The target is the Regulator of nucleoside diphosphate kinase from Cyclobacteriaceae.

Target sequence: MQEPIMVTTSIYDFIKDRIRRKRVTPAEEQLLTAELQTAKQVVSRELPENVVKVGSRVSIKDHTLGIEKEYHFVGMGKSKPSKGRYAIDSSIALATLGRKEGNVIDWTFDDSMRKIEILSVKNTV

Starting binder sequence: MSPEEAAELMRAVKRFLRREYGNELTPEELESKARIYFAIEREVIELEALQAEAQGQKGGKHQ

The predicted pose of the binder on its target:
């Protein structure tokens, strides 16, 4: 549960900014603040392929809801959930950015805790 | 990234932020947030280029 996330400094700063500006729920703030304390900050070329990053196509299983779904995390202005593209400020992105394929985490969504598993991380063309 | 491309990206970032936040941000807050989003977008471009090279895609006139 306490495995450090691996993110670029820009993503680290992004998350801090969302917390500072109260753009996350109090429960999310608590979880994200803890994650930032142990986060490993790297440059983008140092991010392993099996770590969730901006641009990743990530298959995620929500064990609590029994749902499996693919998410394509995209940059600014490219979000289109109807086509599976999600912004990095979405709750699912905040929960999974910087985490490795195979990780199982407990995260808060809509006032409840859910168990999420990262099934695969792909960086397709 | 050329200085011209960087300036164009920064303008796009600020336009996006103004659209998303309207008048919620002071000029200082906008500048600070813009630097964060600019860095992220530059990283996305870099990662996409690295992935394209690994996939054997040609650079060229496409896009």
């Amino acid at each position: 549960m306490q495995e450090p996330i691996m993110v670029t400094t820009s993503i680290y700063d992004f998350i801090k900014d969302r917390i500072r500006r109260k753009r996350v729920t109090p429960a999310e703030e608590q979880l994200l603040t803890a994650e930032l304390q142990t986060a490993k900050q790297v440059v983008s070329r140092e991010l392993p392929e099996n770590v969730v990053k901006v641009g990743s196509r990530v298959s995620i299983k929500d064990h609590t809801l029994g749902i499996e779904k693919e998410y394509h995390f995209v940059g600014m202005g490219k979000s289109k959930p109807s086509k599976g593209r999600y912004a990095i400020d979405s709750s699912i992105a905040l929960a999974t950015l910087g985490r490795k394929e195979g990780n199982v985490i407990d995260w808060t969504f809509d006032d409840s805790m859910r168990k999420i598993e990262i099934l695969s991380v792909k960086n397709t063309v | 990234m050329s200085p011209e491309e960087a300036a164009e990206l920064m303008r796009a970032v600020k336009r996006f932020l103004r659209r998303e936040y309207g008048n919620e941000l002071t000029p200082e807050e906008l500048e600070s947030k813009a630097r964060i989003y600019f860095a992220i977008e530059r990283e996305v471009i870099e990662l996409e280029a690295l992935q394209a090279e690994a996939q054997g895609q040609k650079g060229g006139k496409h896009q």

Every structure and every outcome below is computed, not measured: the comparisons rest on how favorably a model rated each predicted interface, and nobody yet knows whether any of these designs binds.

## Candidate 1: A12S with G60K

This candidate changed A12 to serine and G60 to lysine, and computed binding stayed about level with the starting design, which remained the best design so far. A12 sits on the binder's helix 1, where it only grazed the target's M76. Serine grazed it in the same way. G60, near the far end of helix 2, had no lasting contact with the target, and the lysine found none either. The likely reason for the flat result is that neither change altered a contact that mattered: serine is scarcely larger than alanine, and K60 had nothing to pair with.

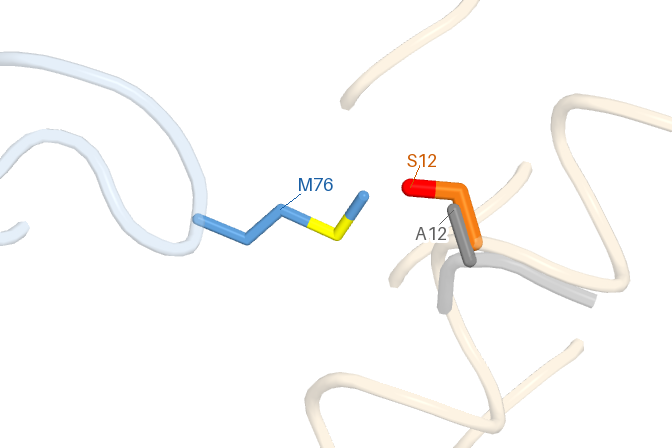
A12S beside the target's M76, with the old side chain in gray, the new one in orange and the target residue in blue. The close-ups each come from a single predicted structure, whose polar contacts are dashed; only those that persist from model to model count as bonds in the text.

## Candidate 2: E43D with E46K

E43D and E46K, both on helix 2, were tried together, and the pair scored about the same as the best design so far, which was kept. E43 had hydrogen-bonded to the target's T8 and S10 and packed against T8 and S44. D43 kept only the packing on S44. E46 had lightly brushed S44 and R45, and K46 settled on nothing. Aspartate carries the same charge as glutamate on a shorter side chain, which probably explains the lost reach to T8 and S10. Why that loss did not lower the prediction is not clear from the contacts.

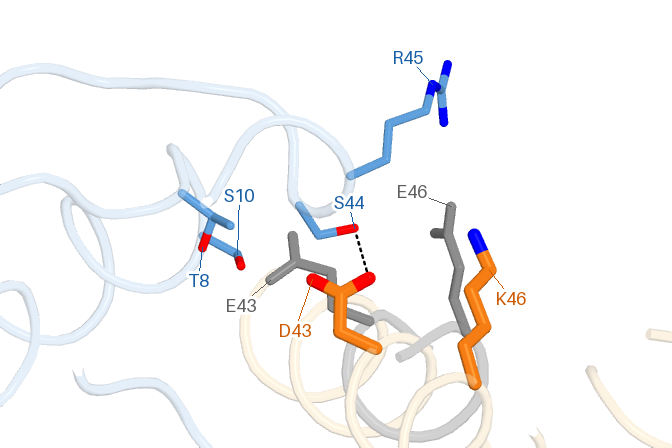
E43D and E46K near the target's T8, S10, S44 and R45.

## Candidate 3: E29R with E46Y

With E29R and E46Y together, computed binding went down sharply, and the best design so far did not change. E29, at the start of helix 2, had packed on the target's R21 and formed a salt bridge with it. E46 had made only light contact with S44 and R45. The model could not place this candidate dependably, so there are no new contacts to read. One inference is that arginine at 29 set a positive charge against the positive R21, where an attraction had been. E46Y came along with it, so the drop cannot be assigned to either change.

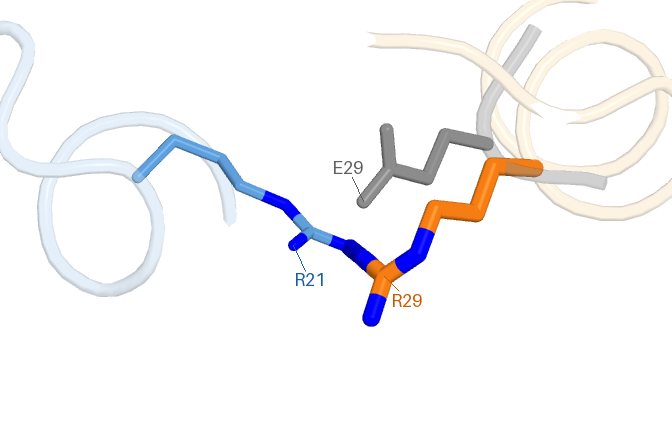
E29R near the target's R21.

## Candidate 4: K33L with F38H

K33L and F38H, again both on helix 2, scored above the best design so far, and this candidate took its place. K33 had been in a mixed position: it formed a salt bridge with the target's D17 but also sat close to the like-charged R21. L33 gave up the salt bridge and only skimmed D17. F38 had no steady contact with the target, and H38 had none either. The gain may come from removing the repulsion between K33 and R21, though the two changes were never separated and F38H could have contributed in ways the contacts do not show.

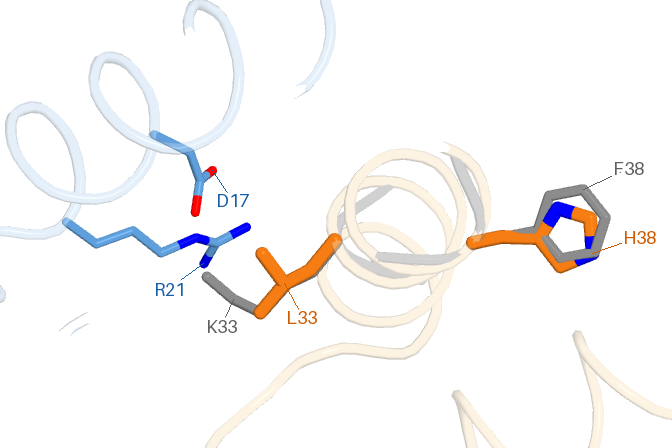
K33L and F38H, with the target's D17 and R21.

## Candidate 5: I36N with I40M

Changing I36 to asparagine and I40 to methionine is expected to hurt binding badly, and the best design so far stood. These two helix 2 residues are greasy anchors. I36 packed on the target's D13, F14 and D17, while I40 packed on S10, I11, F14 and I88. No trustworthy placement came out for the new version. Asparagine is polar, so it probably suits a place beside F14 less well than isoleucine does. Methionine is still greasy, and its share of the loss is unknown.

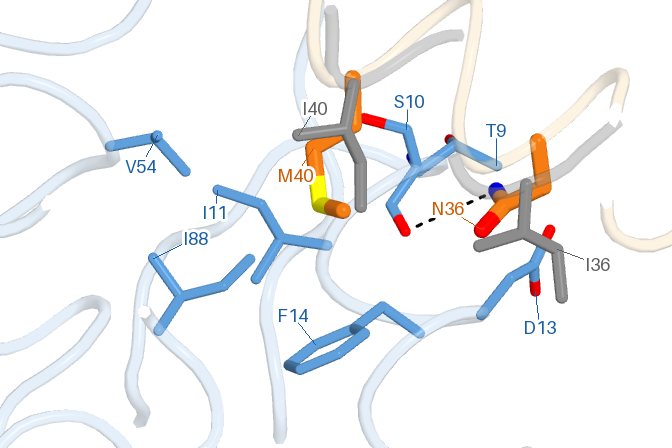
I36N and I40M among the target's T9, S10, I11, D13, F14, V54 and I88.

## Candidate 6: F16L with E46Q

F16L on helix 1 and E46Q on helix 2 together scored far below the best design so far, which was retained. F16 had packed its ring on the target's M76 and G77. E46, in the design now being built on, hydrogen-bonded to S44. The model gave no reliable pose for the pair. Leucine is greasy but smaller than phenylalanine and has no aromatic ring, so it may cover M76 and G77 less fully. E46Q also removed a negative charge, and nothing here tells the two effects apart.

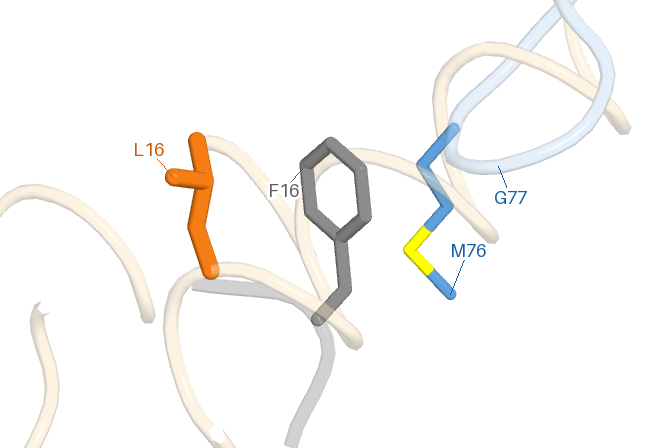
F16L laid onto the earlier design's pose, near the target's M76 and G77.

## Candidate 7: A12R with V13K

A12R and V13K, neighbors on helix 1, lowered computed binding plainly, though not drastically, so the best design so far was unchanged. V13 had packed on the target's M76. K13 instead hydrogen-bonded to the backbone of M76, and R12 lost even the faint touch A12 had there. Contacts shifted elsewhere too. The binder's E41 let go of M76 and formed a salt bridge with K78, Q51 lost its hydrogen bond to the backbone of N123, and I40 gained packing on V54. A plausible reading is that a charged lysine is a poor replacement for a greasy valine against methionine.

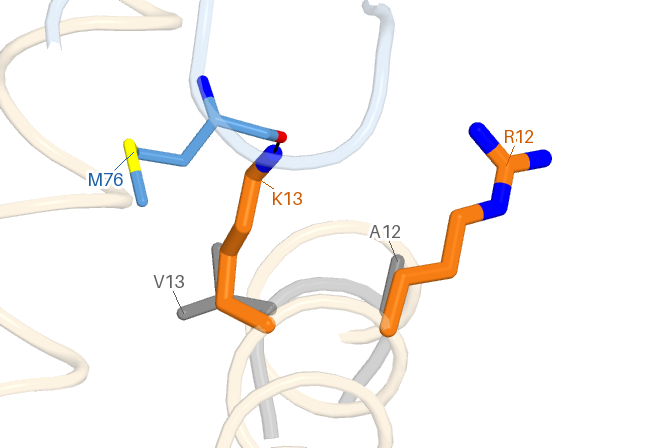
A12R and V13K near the target's M76.

## Candidate 8: I36L with E43R

Here I36 became leucine and E43 became arginine, and the predicted result was far worse; the best design so far stayed in place. I36 packed on the target's D13, F14 and D17, and E43 hydrogen-bonded to T8 and S10 while packing on T8 and S44. The candidate's pose was too uncertain to interpret. Leucine is as greasy as isoleucine, so lost greasiness cannot be the explanation at 36. E43R is the more drastic swap, reversing the charge and adding bulk, and it may carry much of the cost, but the two were not tested apart.

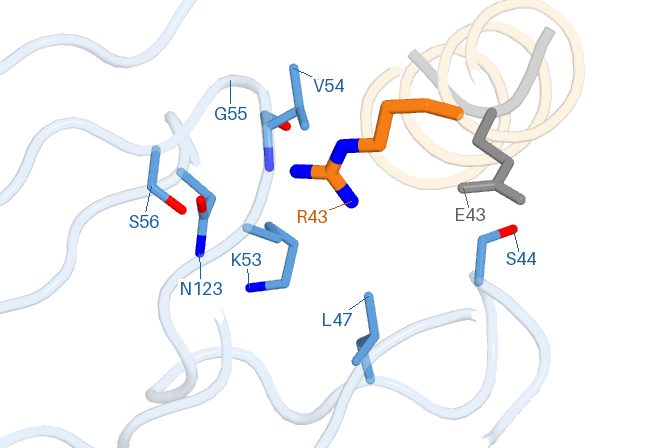
E43R laid onto the earlier design's pose, near the target's S44, L47, K53, V54, G55, S56 and N123.

## Candidate 9: E41Q with Q55E

E41Q and Q55E, both on helix 2, left computed binding about where it was, and the best design so far was not replaced. E41 had packed on the target's M76 and hydrogen-bonded to its backbone. Q41 did both and also packed on G75. At 55, packing moved from T124 to V125. Around them, the binder's E20 came to pack on K78, and I40 exchanged I88 for V54. Glutamine is close to glutamate in size and still polar, which likely explains how the contact with M76 survived without the charge.

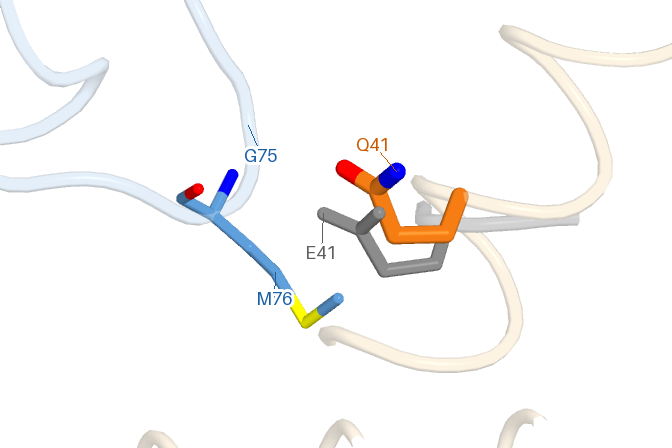
E41Q near the target's G75 and M76.

## Candidate 10: E20K with S32R

With E20K on helix 1 and S32R on helix 2, computed binding went up, and this candidate became the best design so far. Neither original residue had a steady partner on the target. K20 formed a salt bridge with D89, and R32 formed one with D17, although R32 also lay near the like-charged R20. The binder's E29 lost its salt bridge with R21 in the process. The probable source of the gain is two positive side chains meeting two negative target residues, but how much each contributed is not known.

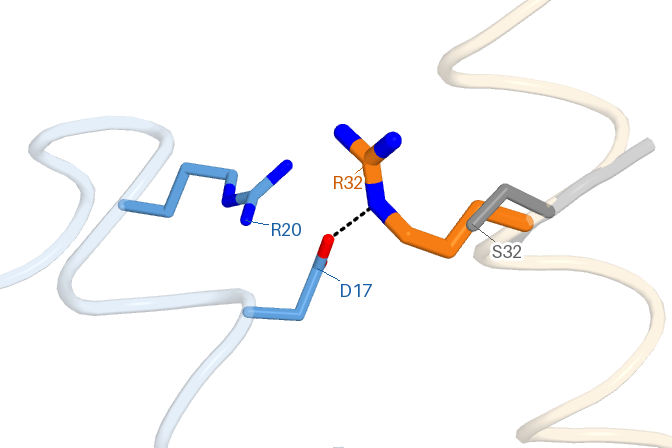
S32R near the target's D17 and R20.

## Candidate 11: E29D with E46R

E29D and E46R, on helix 2, are together expected to hurt binding severely, so the best design so far was kept. By this stage E29 only grazed the target's R21, while E46 had become a real contact, with a hydrogen bond to S44 and a salt bridge with R45. No dependable pose was found for the new pair. Arginine at 46 would place positive charge near R45 where an attraction had been, a likely handicap. E46K had been tolerated earlier, but in a design where E46 had no such salt bridge to lose. The part played by E29D is open.

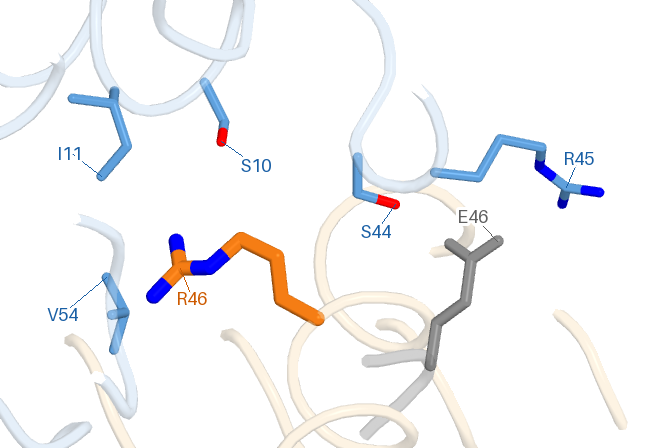
E46R laid onto the earlier design's pose, near the target's S10, I11, S44, R45 and V54.

## Candidate 12: A12S with V44A

A12S returned, this time with V44A on helix 2, and the prediction barely moved; the best design so far held its place. S12 skimmed the target's M76 just as A12 did. V44 had packed on V54, and A44 still did. Alanine is smaller than valine but also nonpolar, so it could plausibly keep enough of that greasy contact for the model to see little difference.

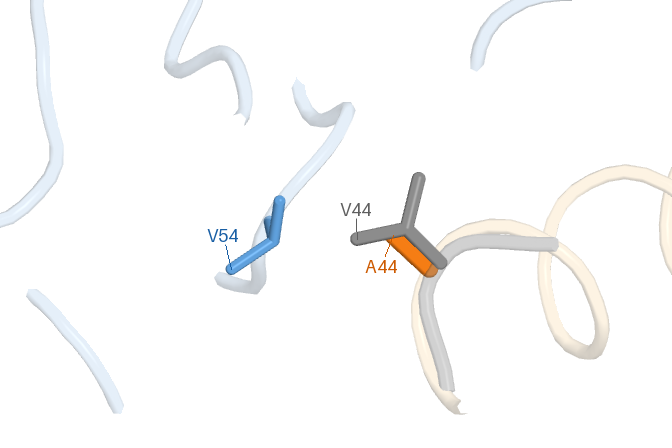
V44A near the target's V54.

## Candidate 13: L25A with E46N

L25A, in the loop between the helices, and E46N, on helix 2, together scored far below the best design so far, which was left as it was. L25 had only brushed the target's R21. E46 hydrogen-bonded to S44 and formed a salt bridge with R45. The model did not settle on a credible pose. Asparagine is shorter and uncharged, so it could not keep the salt bridge, which may account for part of the loss. L25's slight contact gives little guide to what L25A cost.

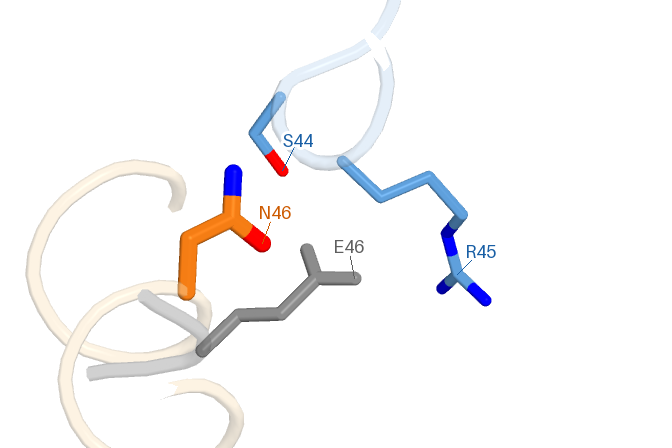
E46N laid onto the earlier design's pose, near the target's S44 and R45.

## Candidate 14: F16Y with E29K

F16Y on helix 1 and E29K on helix 2 sent computed binding down steeply, leaving the best design so far as before. F16 packed on the target's M76 and G77, and E29 lightly touched R21. Once again the pose could not be trusted. Tyrosine keeps the aromatic ring but adds a polar hydroxyl, while lysine brings positive charge toward R21. Either could plausibly be unwelcome, and the pairing does not show which mattered more.

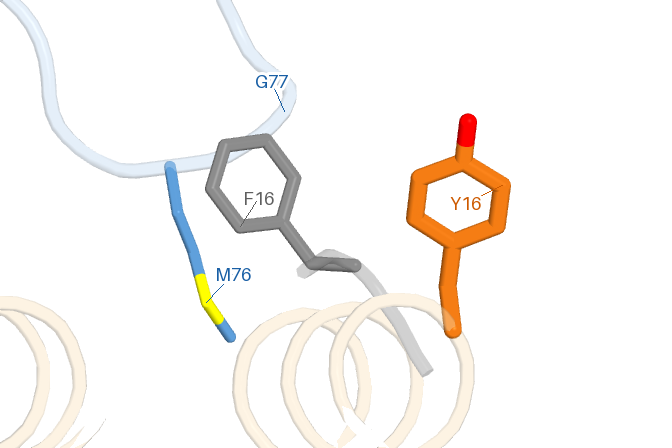
F16Y laid onto the earlier design's pose, near the target's M76 and G77.

## Candidate 15: T26S with V44A

T26S in the loop, joined to another V44A, came out about even with the best design so far, which did not change. T26 had no lasting contact with the target, and neither did S26. A44 again packed on the target's V54, as V44 had. The level result fits two small changes that left the listed contacts intact.

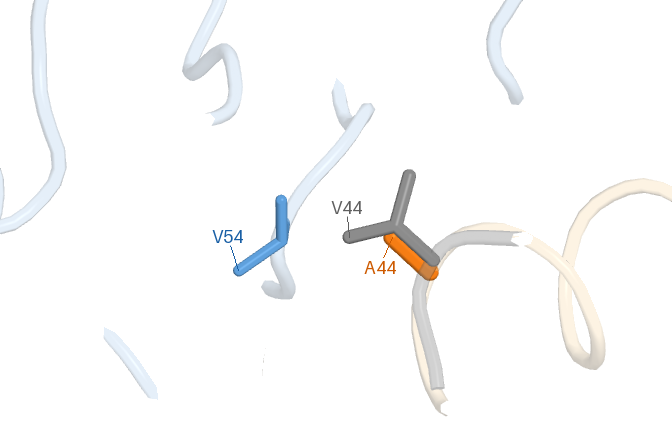
V44A near the target's V54, in the candidate that also carried T26S.

## Candidate 16: E28A with V44A

E28A and V44A, both on helix 2, also scored about level, and the best design so far remained. E28 had no steady partner on the target, and A28 gained none. A44 kept its packing on V54. One contact did disappear: the binder's E46 no longer hydrogen-bonded to S44. The contacts do not show why that loss left the prediction unmoved.

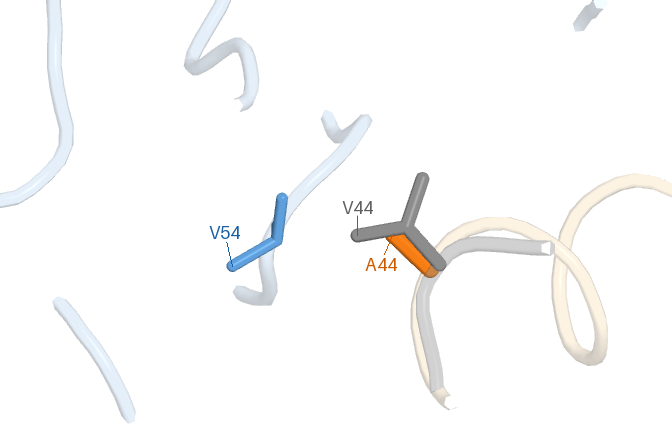
V44A near the target's V54, in the candidate that also carried E28A.

## Candidate 17: Y37F with A39W

Y37F and A39W, on helix 2, scored far below the best design so far, which was kept. Y37 had packed on the target's F14, and A39 had just touched S10. The model offered no firm pose. Phenylalanine keeps the ring and loses only the hydroxyl, whereas tryptophan is far bulkier than alanine. Crowding at 39 is therefore a reasonable suspicion, though not one this pair can confirm.

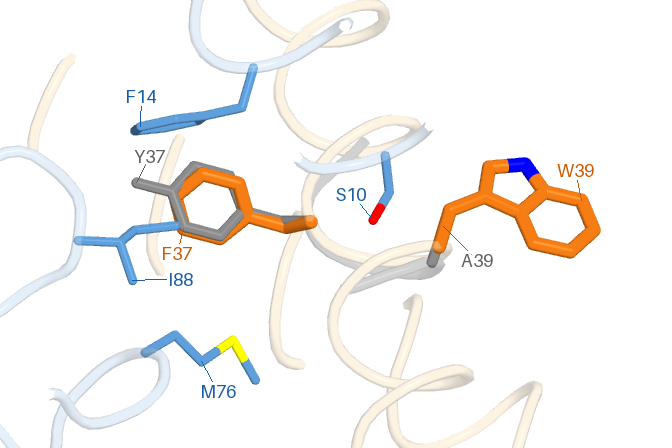
Y37F and A39W laid onto the earlier design's pose, near the target's S10, F14, M76 and I88.

## The best design overall

The best design overall is the one reached with E20K and S32R, built on K33L and F38H. Its computed binding is far better than that of the starting design.

Final binder sequence: MSPEEAAELMRAVKRFLRRKYGNELTPEELERLARIYHAIEREVIELEALQAEAQGQKGGKHQ

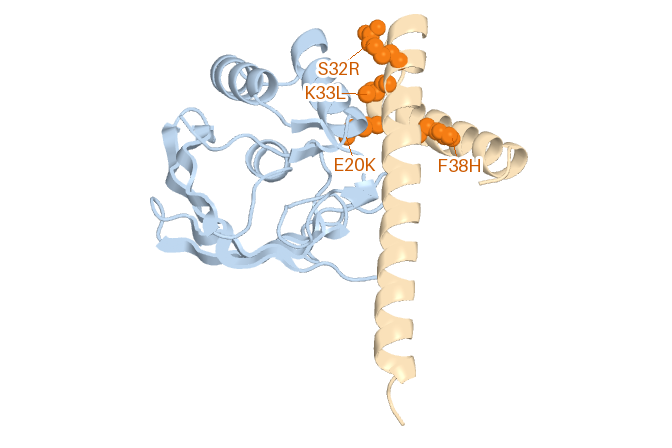
The whole final complex, with the target in pale blue, the binder in pale orange and the side chains that differ from the start as orange spheres.

## What this target wants from a binder

The predictions favor a greasy core. On the binder's helix 2, I36, Y37 and I40 gather around the target's F14, and I40 reaches I11 and I88 as well. On helix 1, V13 and F16 cover M76. Keep these positions nonpolar or aromatic as they stand: every candidate that altered one scored lower, although each carried a second change. At 16, neither leucine nor tyrosine came through in its pairing. Position 44 is more forgiving, since alanine held the contact with V54 in each attempt.

Around that core, charge should answer charge. The target's D17 and D89 favor positive partners, as R32 and K20 provide. Its arginines call for more care. E24 pairs with R23 and E46 with R45, and in the later design every candidate that replaced E46 fell far behind, always with another change alongside. E29 is harder to read: arginine, lysine and even aspartate all came with steep losses, so leaving it alone is the cautious choice. Avoid a lysine at 33, close to R21, bearing in mind that its removal was tested only together with F38H.

Polar contacts vary in how much they seem to matter. At 41, glutamate or glutamine can hold the backbone of M76. At 43, aspartate was tolerated despite losing T8 and S10, while arginine appeared in a candidate that failed badly in the model. Small changes at 12, 26, 28 and 60, away from firm contacts, made little predicted difference, so better prospects may lie where an unpaired target charge is still within reach.